# A minibinder for the bacterio-opsin activator HTH domain protein

The binder covers an exposed β-strand edge and the helix beside it on the bacterio-opsin activator HTH domain protein from Halobacteria. Valines and leucines lie between strand and helix, with charged residues around the rim. The 93-residue starting design pairs its second strand with that edge and lays its first helix alongside.

Target sequence: MKTVRLTLRYDAATIHPMHRFVAESDAFDAYRMVHGNFAGDDDNAFIFHVVGDPDVYEAALADTGRVSDYELTRTGDRTFTVYVRDLPAEVDARLLDLFTERSLVVLPPVEYRSDWTVRFSVVGDSDDLRRVLEGIPDGIETTVDRVGEYDGGDAAVGALTARQRETLRVARELGYFDVPRSAGVEDVAAKLDCAPGTAAEHLRKAEAAVMEALEL

Starting binder: SPPTVYLPDPRGSDEDYEYSFSLDDDPDLMKVLFGKILKQGEVKMSPEHRERQIKLVDENIEYVEKNFGKSDAPQVKLILDFLRRYREIVKNQ

Co-folded model of the target and the binder:
Amino acid sequence: MKTVRLTLRYDAATIHPMHRFVAESDAFDAYRMVHGNFAGDDDNAFIFHVVGDPDVYEAALADTGRVSDYELTRTGDRTFTVYVRDLPAEVDARLLDLFTERSLVVLPPVEYRSDWTVRFSVVGDSDDLRRVLEGIPDGIETTVDRVGEYDGGDAAVGALTARQRETLRVARELGYFDVPRSAGVEDVAAKLDCAPGTAAEHLRKAEAAVMEALEL
Amino acid sequence: SPPTVYLPDPRGSDEDYEYSFSLDDDPDLMKVLFGKILKQGEVKMSPEHRERQIKLVDENIEYVEKNFGKSDAPQVKLILDFLRRYREIVKNQ
């Protein structure tokens, strides 16, 4: 199965009022949907994780007219979760239908950004992924941030992607990191089945990610 | 397992080779993804970064042509078309 990371850009006609409010307010630093239930007939249930001022958020919820119920739980000084029952506009309903059909799985979190974009990963078979990418409504611009294989991988080293882990494992196995080296970039490229320049970039990026994660 | 090709980000990012495709991937999905990826090719690069990106693209074109140039697979044609278009985007910076 393929995985695709998307950024959807909204405009004034398509953006959800709460997303716009949070994006335009100085009171917030992060706004993420971590769970959703779309089985309801009239509304949807969401759990958001928010970094910002819960009193400002709660006041805005009361004013929106789109929320049928909510429950806010403070988790830290500037962090909270909110359970929300939301009445979708037509564009929201169309996107939810599109992304929840057949083989598609949206991977949390869905990040709501201050530049009026929403960013998330989706997994599914090729036909369903193509259908969703062709079916995104006019007025919503789509950016493809990543394309890869979904391998069910665990991010045991949190800074590394699955590809970065594979690159380092192959390089180590071949002796690329030996002193003196037992293998060069071309040997790594051959094992990874890619161009030598591509292997060099993968190695550089994977090494950088490991060094950042180690933070000495 | 089928060969995987890693395509550069047309935005010129050095940080992430996240566009990976197998030569047995669905060509209709590849067409849609390549079309969207190329449309997002706004590039702000230093001269040194641009030179590295052009070298990388040319190496990928050579690699695909050398190893898969005789293939009739539509995936090969789509990848080469992507790489040639990406090269033009980078060059015009």

Each effect reported here rests on a computed assessment of a predicted interface, so neither structures nor outcomes are measured. Every round modifies the parent sequence, meaning the best design so far, and is compared with it.

## Round 1: Y17F

Y17F, in the binder's second strand, leaves predicted binding unchanged. The tyrosine has no stable partner, while phenylalanine rests against target Asp145. That contact brings no net advantage, and tyrosine stays.

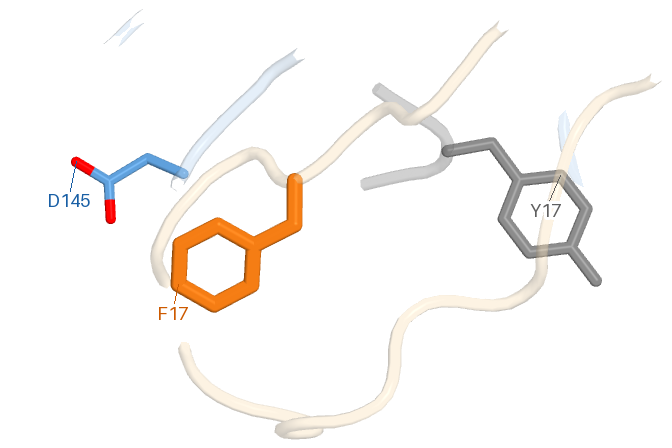
Y17F near target Asp145, with the old side chain gray, the new one orange and target residues blue. Only one of the repeated predictions is pictured each time, with dashes for its possible hydrogen bonds; the discussion ignores those that don't recur across predictions.

## Round 2: Y19E

Y19E, on the same strand, scores far below the parent sequence. Tyrosine lies across target Val144 through Val147 and hydrogen-bonds to the Val144 backbone. With glutamate the binder cannot be placed reliably, probably because a small, charged side chain cannot replace the ring's broad packing.

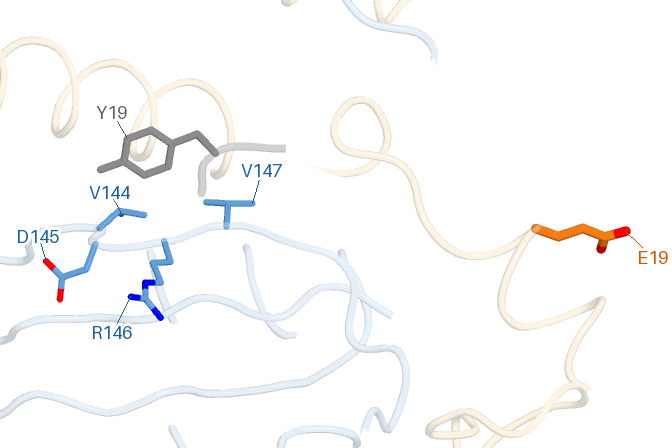
Y19E overlaid on the earlier pose, with target Val144 through Val147.

## Round 3: L29Q

Predicted binding holds steady with L29Q, in the first helix. Leucine touches target Ser126, Leu129 and Arg130, whereas glutamine keeps only Ser126. A neutral polar residue seems tolerable here, but the change is not kept.

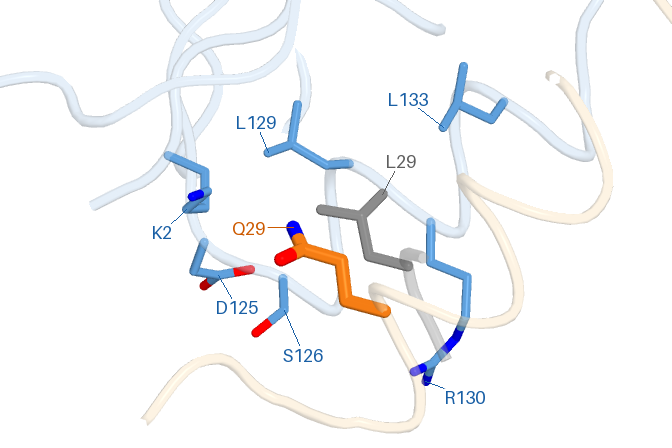
L29Q beside target Ser126, Leu129 and Arg130.

## Round 4: E15Q

The loop change E15Q scores level with the parent sequence. Neither side chain holds a lasting target contact, so removing the charge appears to cost little.

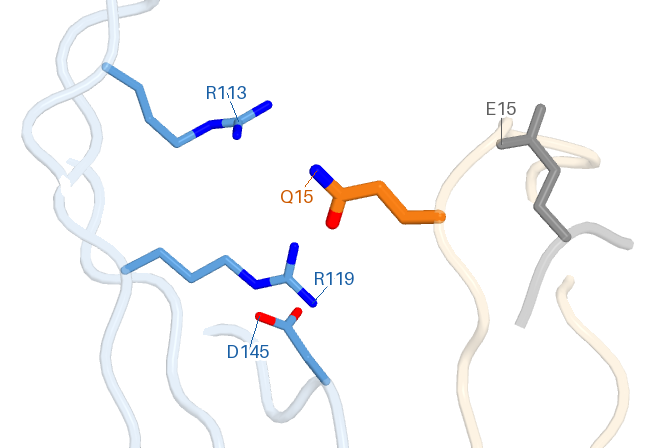
E15Q with target Arg113, Arg119 and Asp145.

## Round 5: V43K

V43K, in the loop after the first helix, comes out ahead in the prediction and is carried forward. Valine has no regular partner, but the longer, positive lysine forms a salt bridge with target Glu141, which plausibly outweighs its proximity to target Arg9. A new bridge between binder Glu15 and target Arg119 may also help.

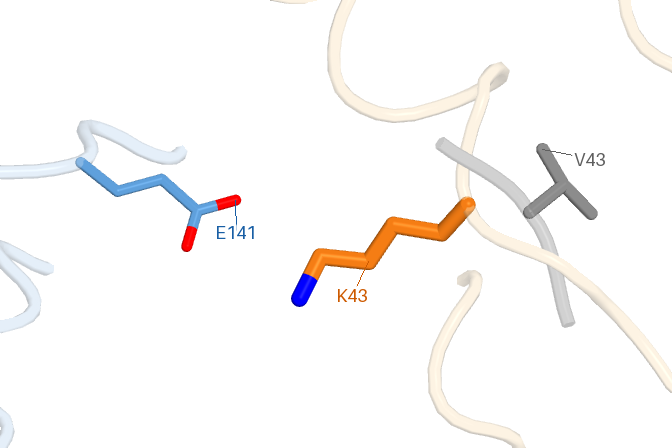
V43K with target Glu141.

## Round 6: Y17H

Y17H makes no appreciable difference to predicted binding. In the new parent sequence, binder Tyr17 leans on target Thr143 and Asp145. Histidine keeps Asp145 and exchanges the Thr143 contact for a hydrogen bond to the target's Val144 backbone, apparently an even trade.

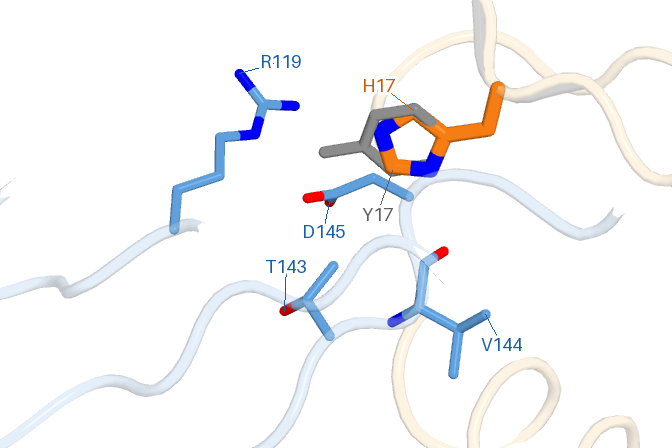
Y17H near target Thr143, Val144 and Asp145.

## Round 7: D25I

Predicted binding is sharply reduced by D25I, in the loop before the first helix. Aspartate forms a salt bridge with target Lys2, which isoleucine can only lean against. The binder shifts, and its Ile37 leaves target Val144. Binder Asp24 takes over the bridge without rescuing the result, suggesting that the placement of the charge matters.

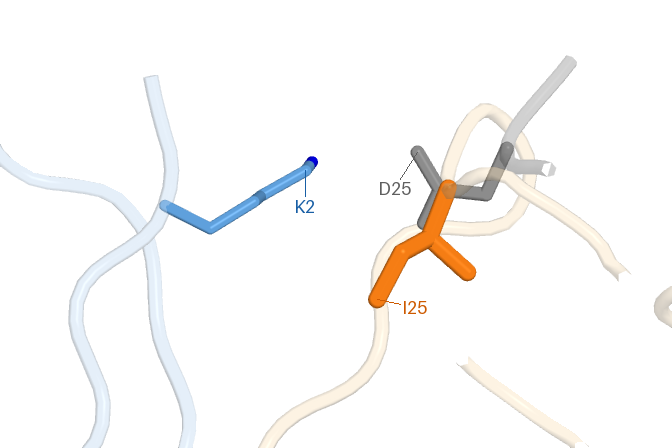
D25I beside target Lys2.

## Round 8: R11G

R11G, in a binder loop, ties with the parent sequence. Glycine removes a positive charge near target Arg9, and binder Glu18 gains a backbone hydrogen bond with target Asp145. Both look favorable, so the contacts do not explain the tie.

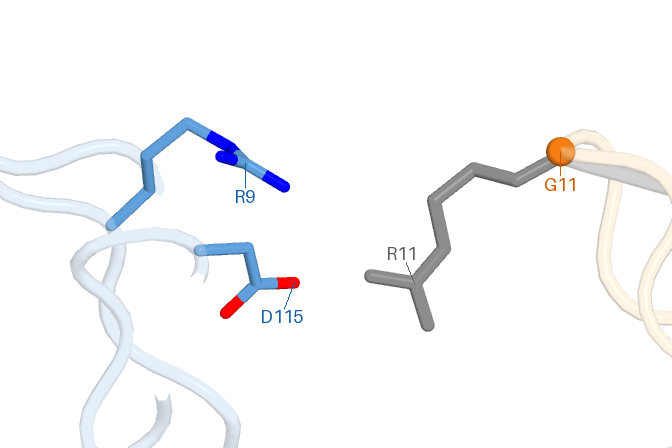
R11G with target Arg9 and Asp115.

## Round 9: L29E

L29E falls far behind in the prediction. Glutamate still reaches target Ser126 and Arg130 but loses Leu129, and binder Asp25, Asp26 and Val32 each lose some packing. Glutamine also gives up Leu129 and is tolerated, so the likelier problem is a charge in a partly buried site.

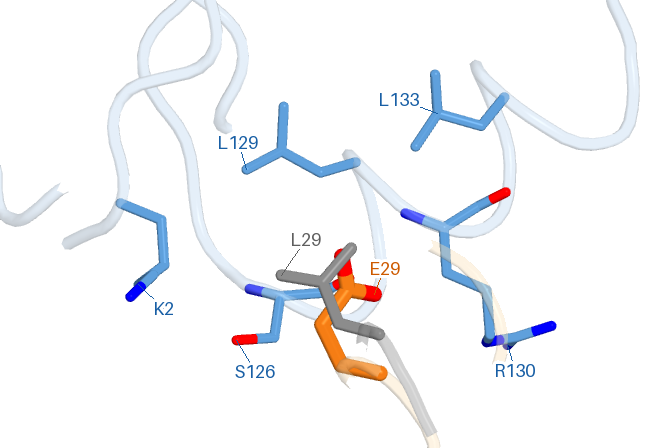
L29E among target Ser126, Leu129, Arg130 and Leu133.

## Round 10: D16I and K36I

Together, D16I and K36I improve predicted binding, and both join Lys43 in the parent sequence. On the binder's strand, Ile16 only grazes target Ala162, where aspartate has no steady partner. In its first helix, Lys36 touches target Val144 and hydrogen-bonds to the Leu133 backbone, while Ile36 nestles among target Leu133, Thr142 and Val144. Fuller nonpolar packing is a plausible explanation, but neither change is tested alone.

Elsewhere, binder Arg11 gains a salt bridge with target Glu141, and binder Glu18 pairs with the backbone of target Asp145.

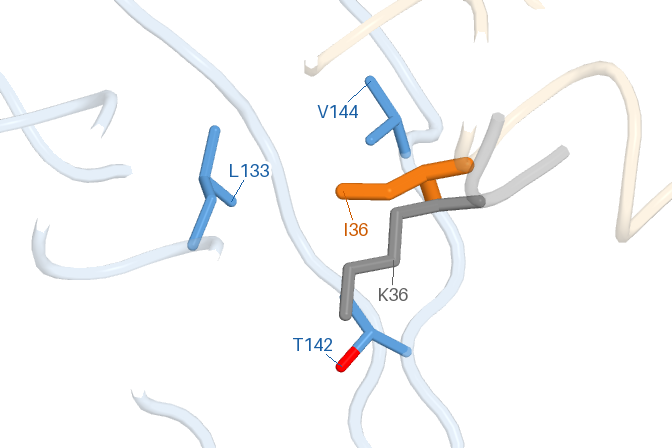
K36I with target Leu133, Thr142 and Val144.

## Round 11: L29K

The L29K variant is predicted to bind much worse. Leucine's fit against the target helix gives way to a complex with no dependable arrangement. Since both charge signs fare badly, the cost of taking a charged group out of water is a reasonable suspect.

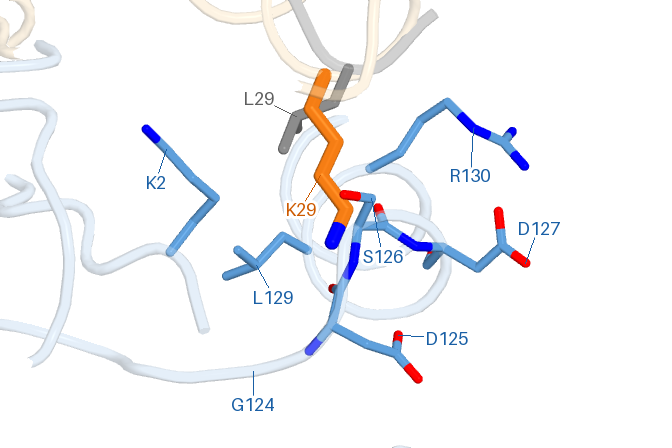
L29K overlaid on the earlier pose, near target Ser126, Leu129 and Arg130.

## Round 12: Y17D

Y17D scores below the parent sequence. Aspartate loses the ring's contact with target Thr143 and puts a negative charge beside target Asp145, whose backbone bond to binder Glu18 disappears. Lost packing and repulsion may both contribute.

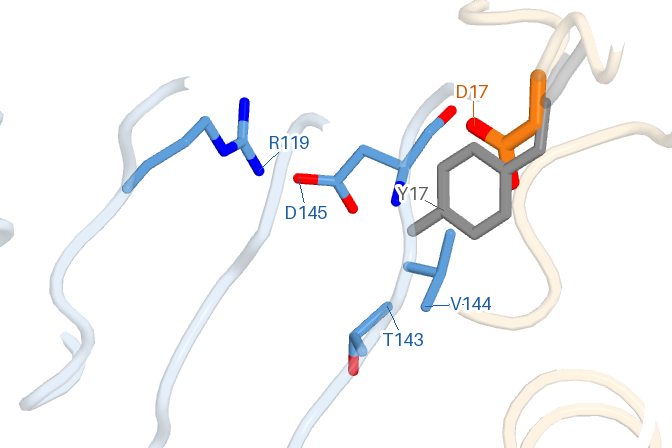
Y17D near target Thr143 and Asp145.

## Round 13: R11D and Y17D

Combining R11D with Y17D reduces predicted binding. Binder position 11 loses its contacts with target Arg9 and Glu141. Binder Asp17 again misses target Thr143, though it now bridges to target Lys205, and binder Tyr6 reaches target Arg163 and His202. These additions evidently fall short. Y17D is unfavorable alone, so R11D need not be responsible.

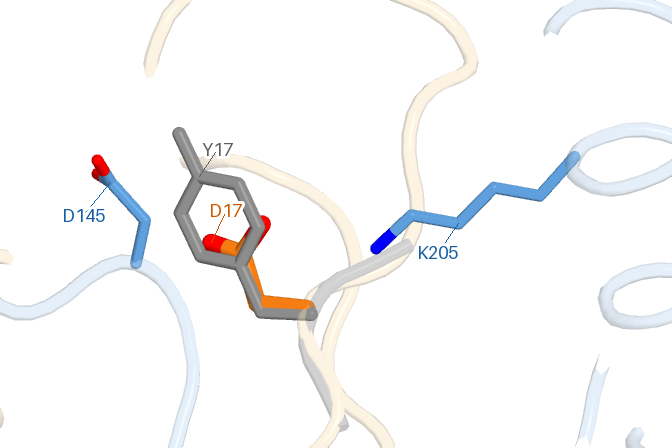
Y17D in the double variant, with target Asp145 and Lys205.

## Round 14: Y17A and D28G

Y17A with D28G comes out behind in the prediction. Alanine merely brushes target Asp145, giving up the ring's packing, while binder position 28 skims target Arg130 before and after. Glycine could also destabilize the first helix, and the two effects cannot be separated.

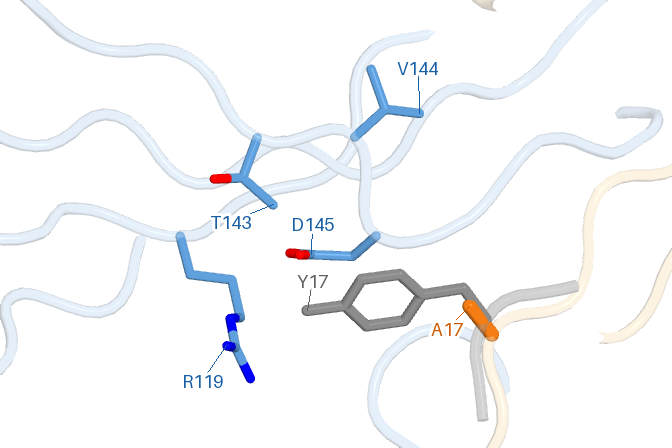
Y17A near target Thr143 and Asp145.

## Round 15: D25Y and L33Q

Predicted binding drops steeply with D25Y and L33Q, and no reliable pose emerges. In the parent sequence, Asp25 bridges to target Lys2, while Leu33 on the first helix sits among target Val4, Leu133, Val144 and Val147. Removing the bridge or putting an amide into that hydrophobic patch could each be damaging.

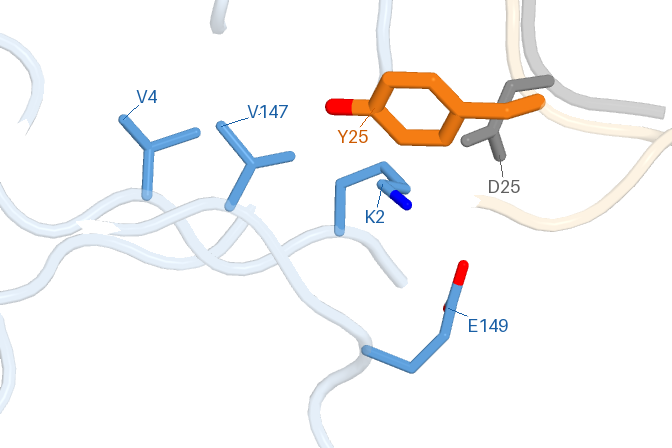
D25Y overlaid on the earlier pose, with target Lys2, Val4, Val147 and Glu149.

## Round 16: E51K and E88D

E51K and E88D, in the binder's second and third helices, leave predicted binding where it is. Neither position engages the target before or after, which fits the result.

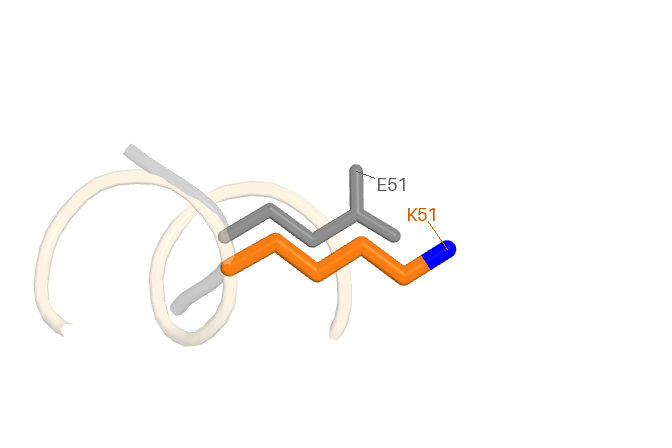
E51K, with no target residue close enough to be drawn.

## Round 17: E15G and S20F

With E15G and S20F, the design is predicted to bind worse. Glycine removes the loop's bridge to target Arg119. On the strand, phenylalanine retains serine's backbone hydrogen bonds to target Lys2 and Val147 and adds packing against Gly148 and Glu149, yet binder Glu18 loses its backbone bond to target Asp145. A looser loop or the bulkier strand residue might be responsible.

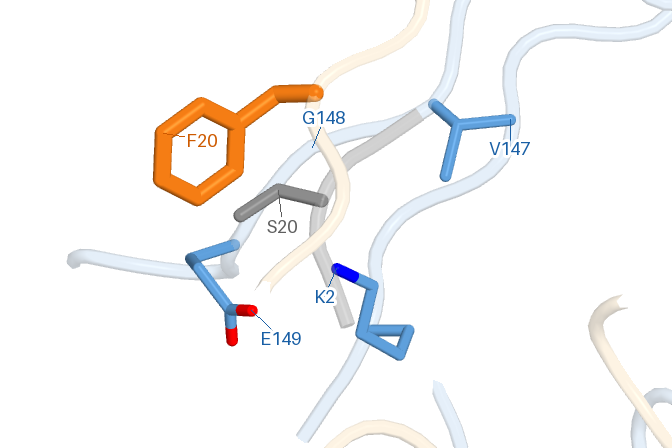
S20F with target Lys2, Val147, Gly148 and Glu149.

## Round 18: Y17F

Y17F, now made in the updated parent sequence, again scores about the same and is not kept. Both rings lie against target Thr143 and Asp145, so the hydroxyl appears dispensable. Binder Arg11 loses its bridge to target Glu141 at no evident cost.

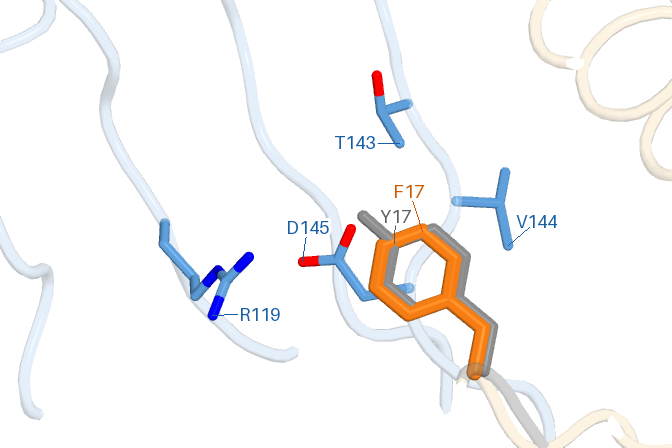
Y17F beside target Thr143 and Asp145.

## The final design

The best design comes from round 10 and carries D16I, K36I and V43K. It is predicted to bind far better than the starting design, and its interface is modelled with confidence.

Final binder: SPPTVYLPDPRGSDEIYEYSFSLDDDPDLMKVLFGIILKQGEKKMSPEHRERQIKLVDENIEYVEKNFGKSDAPQVKLILDFLRRYREIVKNQ

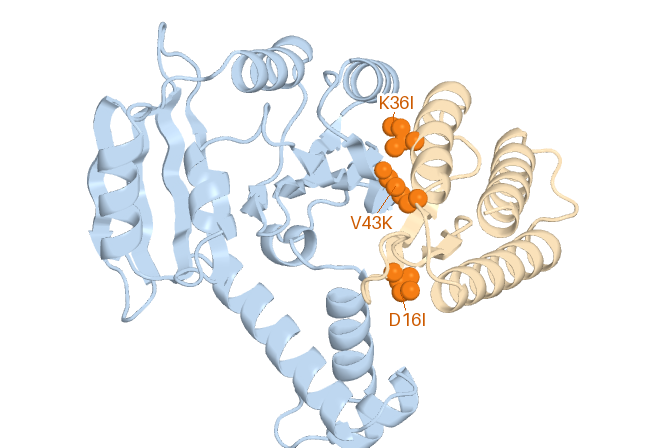
The final complex, with the target pale blue, the binder pale orange and the side chains changed by D16I, K36I and V43K as orange spheres.

## What this target wants from a binder

The predictions favor a strand paired with the target's edge, with the backbones of binder Glu18 and Ser20 bonding to target Asp145 and Val147. Binder Tyr19 covers that edge, and glutamate is a very poor substitute. At binder position 17, tyrosine, phenylalanine and histidine perform alike, whereas aspartate is disfavored and alanine may be too.

Along the binder's first helix, they favor nonpolar side chains, with Leu29, Val32, Leu33, Ile36 and Ile37 covering the surface around target Leu129, Leu133 and Val144. Position 29 accepts glutamine but neither of the charged residues tried. The evidence for Leu33 and Ile36 comes from paired changes, and that for Val32 and Ile37 from contacts alone.

At the rim, they favor complementary charges, with binder Asp25 facing target Lys2 and binder Lys43 facing target Glu141, while binder Arg11 looks expendable. For predicted binding, the main things to avoid are removing the acid at binder position 25, placing a charge at 29, and replacing the rings at 17 or 19 with acids.